A phenylalanine near the start of the target's first helix lay at the heart of the site, within reach of both CDR2 and CDR3 of the starting nanobody. The target was a Roadblock/LC7 domain-containing protein from a Nitrosopumilaceae archaeon. Every structure and effect on binding described here was computed, not measured.

Target sequence: MSELISYNTFGKFFDQVLGLDESIRFVAIHDGSFKAKYQNGVEGYFKEEEIKLSLSEAHNRWDSRKMLSFRIGEPKFAMAQYGKINRITIPLGSEGIILVTTELDADIERIVEGIIYARSKFFQTK

Starting nanobody: QVQLQESGGGLVQAGGSLRLSCAASGSTSSIDEYGWYRQAPGKEREFVATILSGGYTYYADSVKGRFTISRDNAKNTVYLQMNSLKPEDTAVYYCAVIRYSTINPNDSDEYWGQGTQVTVSS

Backbone model:
């Protein structure tokens, strides 16, 4: 019997997002559980527990953004630029969030479009 | 360690339906992904469907619209509802579960069932 190999949905999604551009440093999902991956050769600024807390706070901020939906529509993505990195958040289903960090000079709109495409490819909406 | 017990296979006429079940036992906390795979005689194993802990699903093109994967978290059981079966669906169907590392999910533990035979006659 030959060796059996799983589809590895999370691995494929993370690899596709990281492969969009070299400026992408890190990708994570908060969706009841936490999973993340660094770009090759990237050292993070944070310990694992700090990343988890930061992602939980990003999730809470996303809930706050939904409060305006009755006037201006559903939020599609958010970006915050820090002194060293950009931090992008994109919804995943009804209760999840995708977090991506990039170098400061990254092409944010192109990267966001690529992440949204990867989301629809690997995660069935609805 | 996770143990998987598949059931629900059998012989069915083309156009018919079967429901496969896969019950997980053992250290089942934090299972991240359930999947169904199949292997026909003389062919390599192929992906059929997955369901993630968040409820997201993904299907091979050959089964979209005909097969539905679902999960009962309370029973640690995943199901594969197979409708409009074709002779080409004849295979041994394997259940698999994956527990990913939190950082770098390419580091993962995989657990596989022994398989259940599905035979679709003309």
């Amino acid at each position: 019997m030959s060796e059996l190999i799983s589809y590895n949905t999370f691995g494929k999604f993370f690899d596709q997002v990281l492969g969009l551009d070299e400026s992408i440093r890190f990708v994570a999902i908060h969706d009841g559980s936490f999973k993340a991956k660094y770009q090759n050769g990237v050292e993070g600024y944070f310990k694992e527990e700090e990343i988890k807390l930061s992602l939980s706070e990003a999730h809470n901020r996303w809930d706050s953004r939904k409060m305006l939906s009755f006037r201006i529509g559903e939020p599609k993505f958010a970006m915050a630029q820090y002194g060293k990195i950009n931090r992008i958040t994109i919804p995943l289903g009804s209760e999840g969030i995708i977090l991506v960090t990039t170098e400061l000079d990254a092409d944010i709109e192109r990267i966001v479009e690529g992440i949204i495409y990867a989301r629809s490819k690997f995660f069935q909406t609805k | 360690q996770v143990q998987l017990q598949e059931s629900g296979g059998g012989l069915v006429q083309a156009g018919g339906s079967l429901r496969l079940s896969c019950a997980a036992s053992g250290s089942t906390s934090s299972i991240d992904e359930y999947g169904w795979y199949r292997q026909a005689p003389g062919k390599e194993r192929e992906f059929v469907a997955t369901i993630l802990s968040g409820g997201y699903t993904y299907y091979a093109d050959s089964v979209k619209g005909r097969f539905t994967i679902s999960r009962d978290n309370a029973k640690n059981t995943v199901y594969l509802q197979m409708n409009s079966l074709k002779p080409e669906d004849t295979a041994v169907y394997y259940c698999a579960v994956i527990r990913y590392s939190t950082i770098n999910p390419n580091d993962s533990d995989e657990y596989w069932g022994q398989g259940t035979q599905v035979t679709v006659s003309s």

Numbering is sequential along each chain, not by an antibody scheme. That phenylalanine was target F10, flanked by an N-terminal loop (L4 to N8), a strand (F34 to K37) and the C-terminal region around F123. Each variant was a single mutation of the reference, the best design up to that point.

## Variant 1: G54→R

G54→R in CDR2 was superior to the start by the score and became the reference. Glycine had only grazed target D31, whereas arginine lay against it and hydrogen-bonded to its backbone. A long side chain that donates hydrogen bonds probably suited this acidic loop, although contacts also shifted elsewhere.

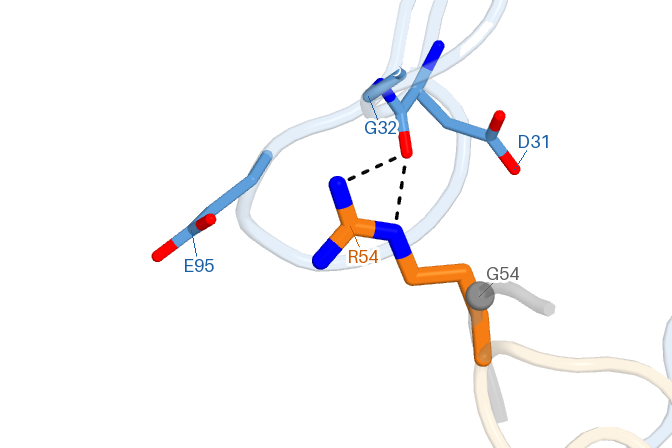
G54→R beside target D31, G32 and E95, with the old side chain gray, the new one orange and target residues blue. Here and below, any dashes link polar atoms that lie close in one sampled model; only those that persist from model to model count as bonds in the text.

## Variant 2: T102→N

The CDR3 mutation T102→N scored about level with the reference and was not kept. Asparagine preserved the contact with target F34 and the backbone pairing with A36, and added a hydrogen bond to E48. Binder E110 meanwhile lost its bonds to the target backbone, perhaps offsetting any gain.

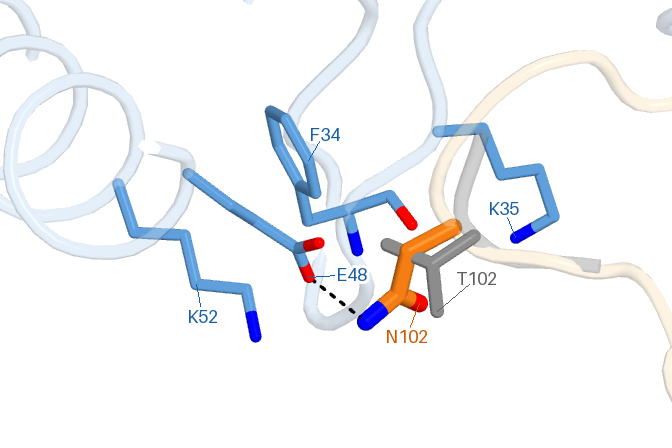
T102→N with target F34, K35, E48 and K52.

## Variant 3: E110→F

E110→F, late in CDR3, was far inferior by the score. Glutamate had rested against target L4 and I5 and hydrogen-bonded to the I5 backbone and to both backbone and side chain of S6. Phenylalanine's ring cannot form such bonds, a plausible cause, but the complex was modelled too uncertainly to read new contacts.

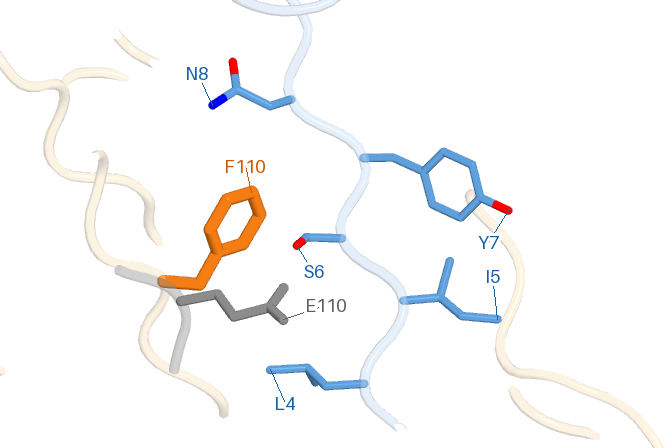
E110→F with target L4 through N8.

## Variant 4: A96→T

By the score, A96→T at the base of CDR3 was inferior. Both residues only brushed target S6. Binder Y37 gained contact with target Y7, and binder R54 a salt bridge to target E95, so the contacts did not explain the decline.

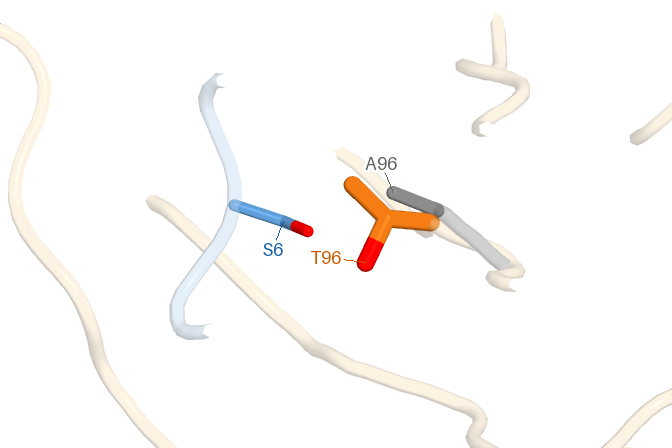
A96→T near target S6.

## Variant 5: N106→Q

Lengthening a CDR3 amide with N106→Q gave an inferior score. Asparagine had hydrogen-bonded to target N8 and D15, while glutamine bonded to K37 instead. The extra methylene probably carried the polar tip past its former partners.

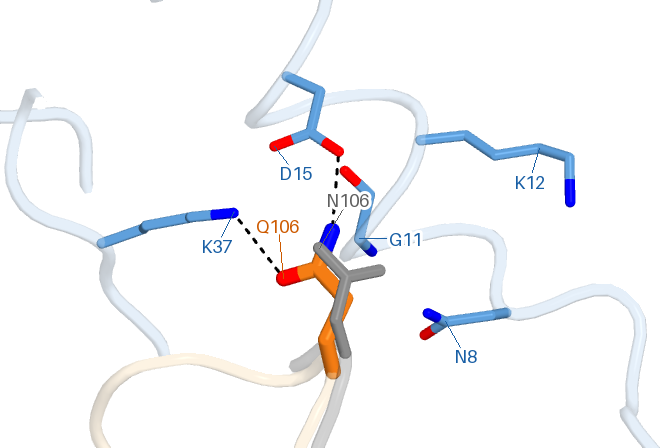
N106→Q among target N8, G11, K12, D15 and K37.

## Variant 6: P105→T

P105→T, also in CDR3, proved inferior by the score. Proline had nestled against target F10, G11, F14 and K37. Threonine retained only F14 and added a backbone hydrogen bond to A36, while binder N106 lost its bond to target N8. The rigid, nonpolar ring likely both covered the helix face and held the loop in shape.

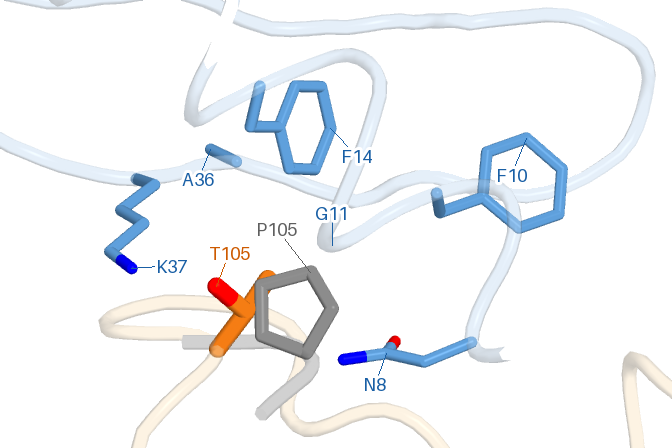
P105→T with target N8, F10, G11, F14, A36 and K37.

## Variant 7: Y100→W

The score placed Y100→W in CDR3 far below the reference, a strongly inferior result. Tyrosine had fitted against target N8, F10 and K35, hydrogen-bonding to N8 and to the backbone of T9 and F10. Tryptophan touched the same three side-chain positions and reached G11, but made none of those bonds. Aromatic bulk apparently could not replace a well-placed hydroxyl at the start of the helix.

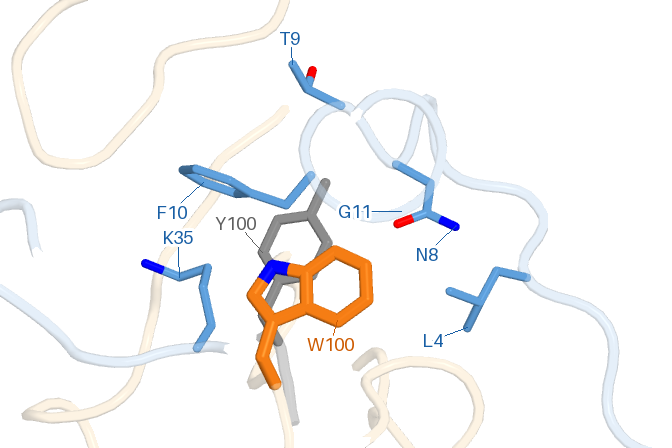
Y100→W with target L4, N8, T9, F10, G11 and K35.

## Variant 8: Y58→N

With Y58→N in CDR2, the design was far superior by the score, and it became the reference, carrying R54 along. Tyrosine had leaned on target Y7. Asparagine kept that contact and added a hydrogen bond to the backbone of target F122. The compact amide seemed to link two parts of the site, the N-terminal loop and the end of the last helix.

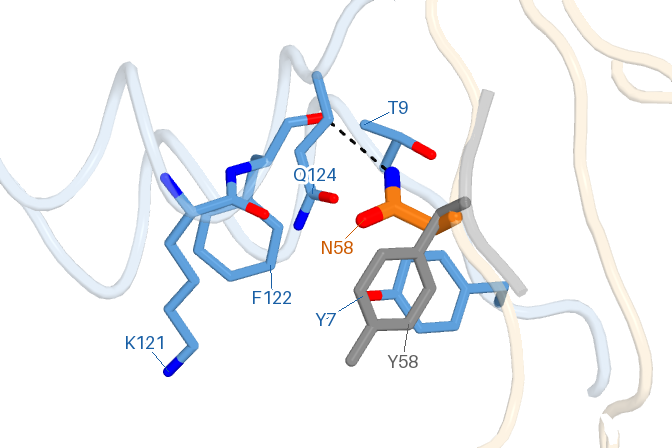
Y58→N with target Y7, T9, K121, F122 and Q124.

## Variant 9: T102→Y

T102→Y made no appreciable difference to the score and was set aside. In this reference, threonine hydrogen-bonded to target E48, and tyrosine traded that bond for contact with F34. The backbone pairing with target A36 survived, as it had with asparagine, suggesting that the main chain mattered most here.

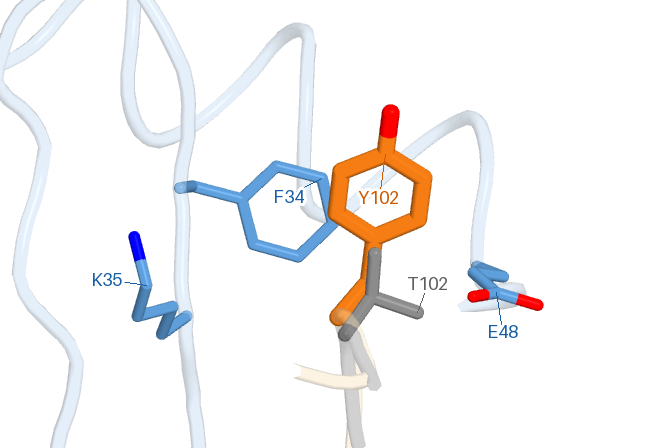
T102→Y beside target F34, K35 and E48.

## Variant 10: R54→H

Revisiting CDR2 with R54→H produced a variant inferior by the score. Histidine touched target D31 and bonded to its backbone just as arginine had, so the contacts left the difference unexplained. Arginine's dependable positive charge may have suited the acidic surroundings better than glycine or a mostly neutral histidine.

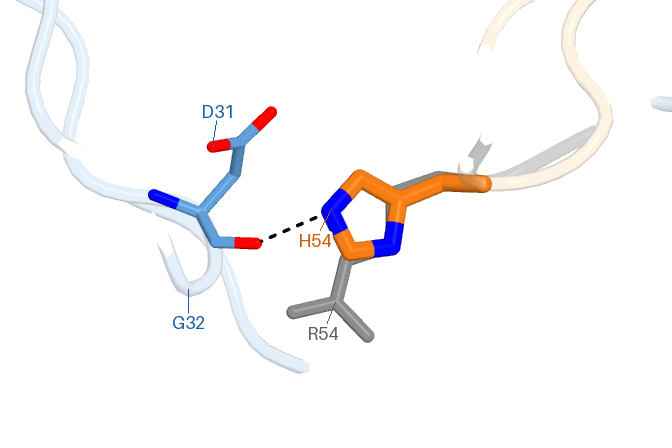
R54→H next to target D31 and G32.

## Variant 11: Y100→D

Y100→D came out far inferior by the score. Aspartate formed a salt bridge with target K35 but gave up the contacts with N8 and F10 and all of tyrosine's hydrogen bonds. Together with the tryptophan result, this suggested that the position needed both the ring's reach and the hydroxyl.

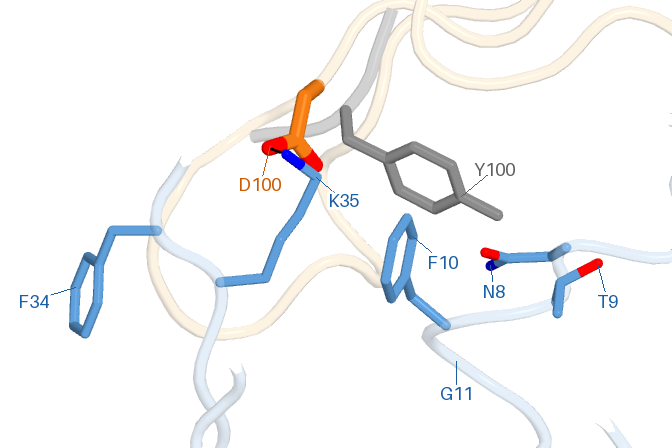
Y100→D with target N8 through G11, F34 and K35.

## Variant 12: L52→F

Enlarging a CDR2 hydrophobe with L52→F left the score far inferior. Both residues touched target T9, F10 and F123. However, binder N58 lost its hold on target Y7 and F122, and binder E33 its bond to the target T9 backbone. The ring probably crowded the space and displaced its neighbors.

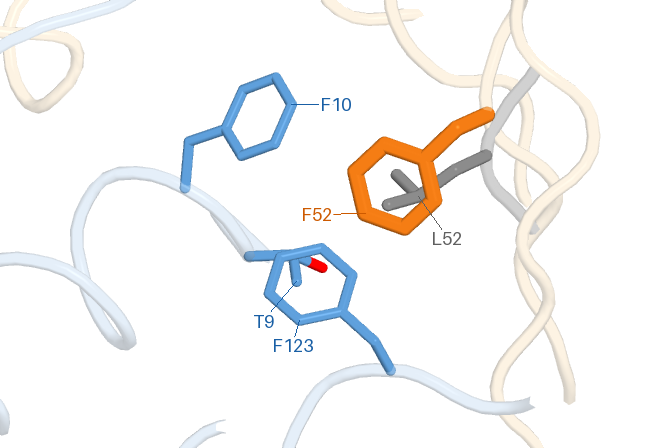
L52→F against target T9, F10 and F123.

## Variant 13: N106→D

The score was essentially unchanged by N106→D, so asparagine stayed. Aspartate kept the hydrogen bond to target N8 and gained a salt bridge with K37, but faced the like charge of D15, formerly a bonding partner. Attraction and repulsion may have cancelled. Unlike glutamine, both shorter residues bonded to N8.

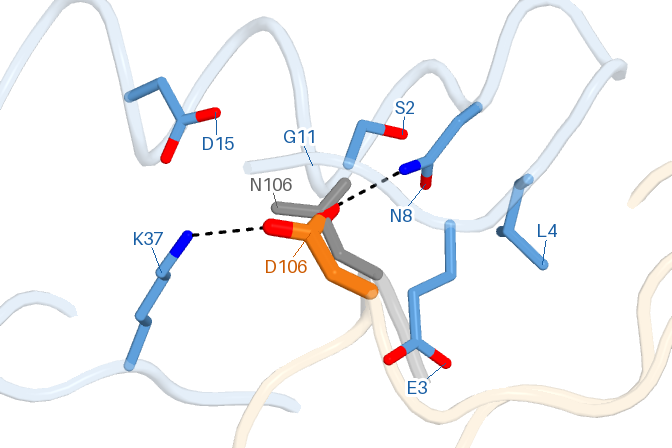
N106→D with target S2, E3, L4, N8, G11, D15 and K37.

## Variant 14: G55→T

G55→T in CDR2 was inferior by the score. Glycine had skimmed target Q124, and threonine added only glancing contact with T125 and K126. Neighboring binder R54 lost its bond to the target D31 backbone, hinting that the turn relied on a shape that glycine adopts easily and a branched residue does not.

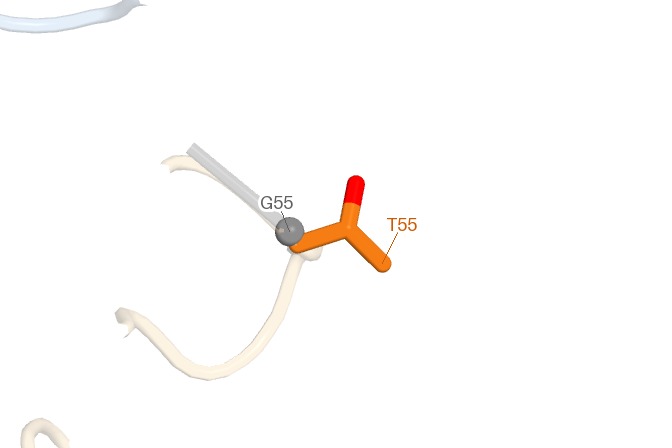
G55→T, with no target residue close enough to be drawn.

## Variant 15: E110→R

Reversing the charge with E110→R also yielded an inferior score. Arginine touched target S6 and bonded to the Y7 backbone, but lost glutamate's contacts with L4 and I5 and its bonds to I5 and S6. Like phenylalanine, it presumably could not stand in for a carboxylate accepting hydrogen bonds from this loop.

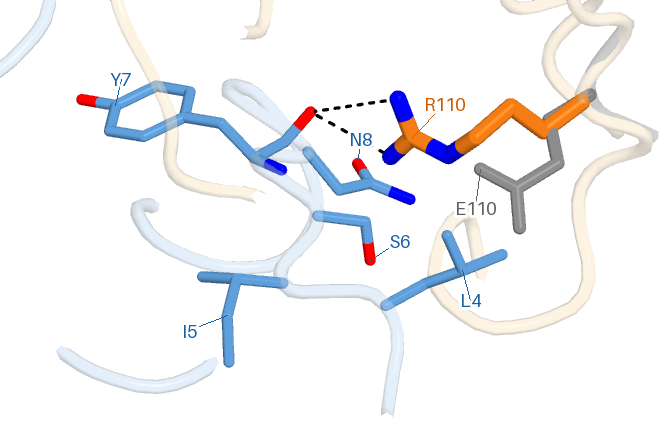
E110→R with target L4 through N8.

## Variant 16: N104→S

N104→S in CDR3 tied roughly with the reference by the score and was not adopted. Both residues paired with target A36 through the backbone alone, which probably explains the indifference to the side chain.

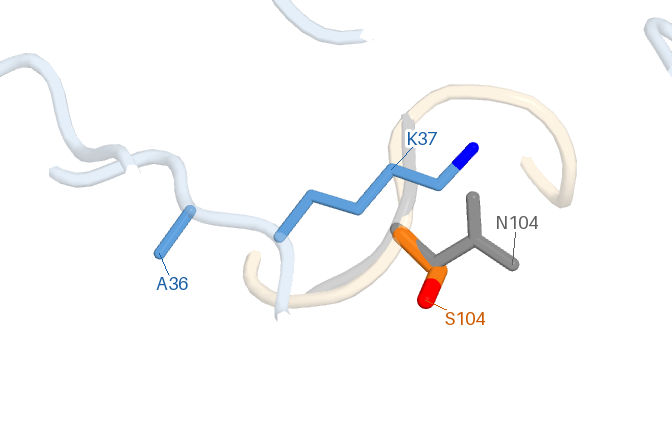
N104→S near target A36 and K37.

## Final design

The best design overall was variant 8, combining G54→R and Y58→N. It was far superior to the start by the score, and its interface was predicted with confidence.

Final nanobody: QVQLQESGGGLVQAGGSLRLSCAASGSTSSIDEYGWYRQAPGKEREFVATILSRGYTNYADSVKGRFTISRDNAKNTVYLQMNSLKPEDTAVYYCAVIRYSTINPNDSDEYWGQGTQVTVSS

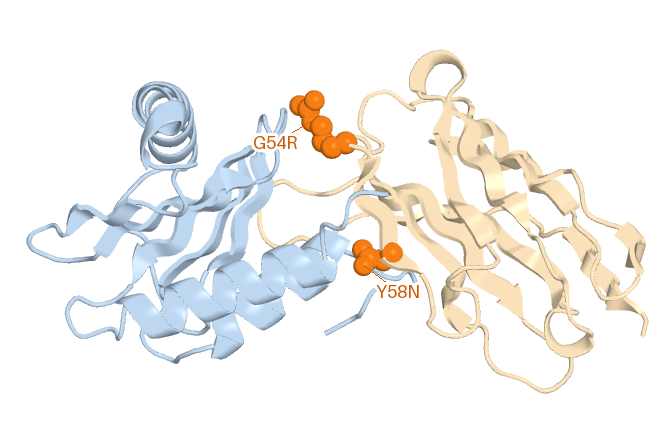
The final complex, with the target pale blue, the binder pale orange and the side chains that differ from the start as orange spheres.

## What the target wanted

The predictions favored polar groups placed against the target's exposed backbone. Binder Y100 served target N8, T9 and F10, and binder E110 served I5 and S6. In CDR2, a small amide at 58 reached target F122, and arginine at 54 met D31. Around target F10, they favored modest nonpolar side chains, leucine at binder 52 and proline at 105.

Binder 106 did best with a short polar residue bonding to target N8. Positions 102 and 104 tolerated the substitutions tried, all of which kept the backbone pairing with target A36.

The changes to avoid, by these predictions, were extra bulk at binder 52, 55 or 96, a longer amide at 106, histidine at 54, and replacement of Y100, P105 or E110. A new salt bridge or a larger aromatic ring did not make up for lost hydrogen bonds to the target's main chain.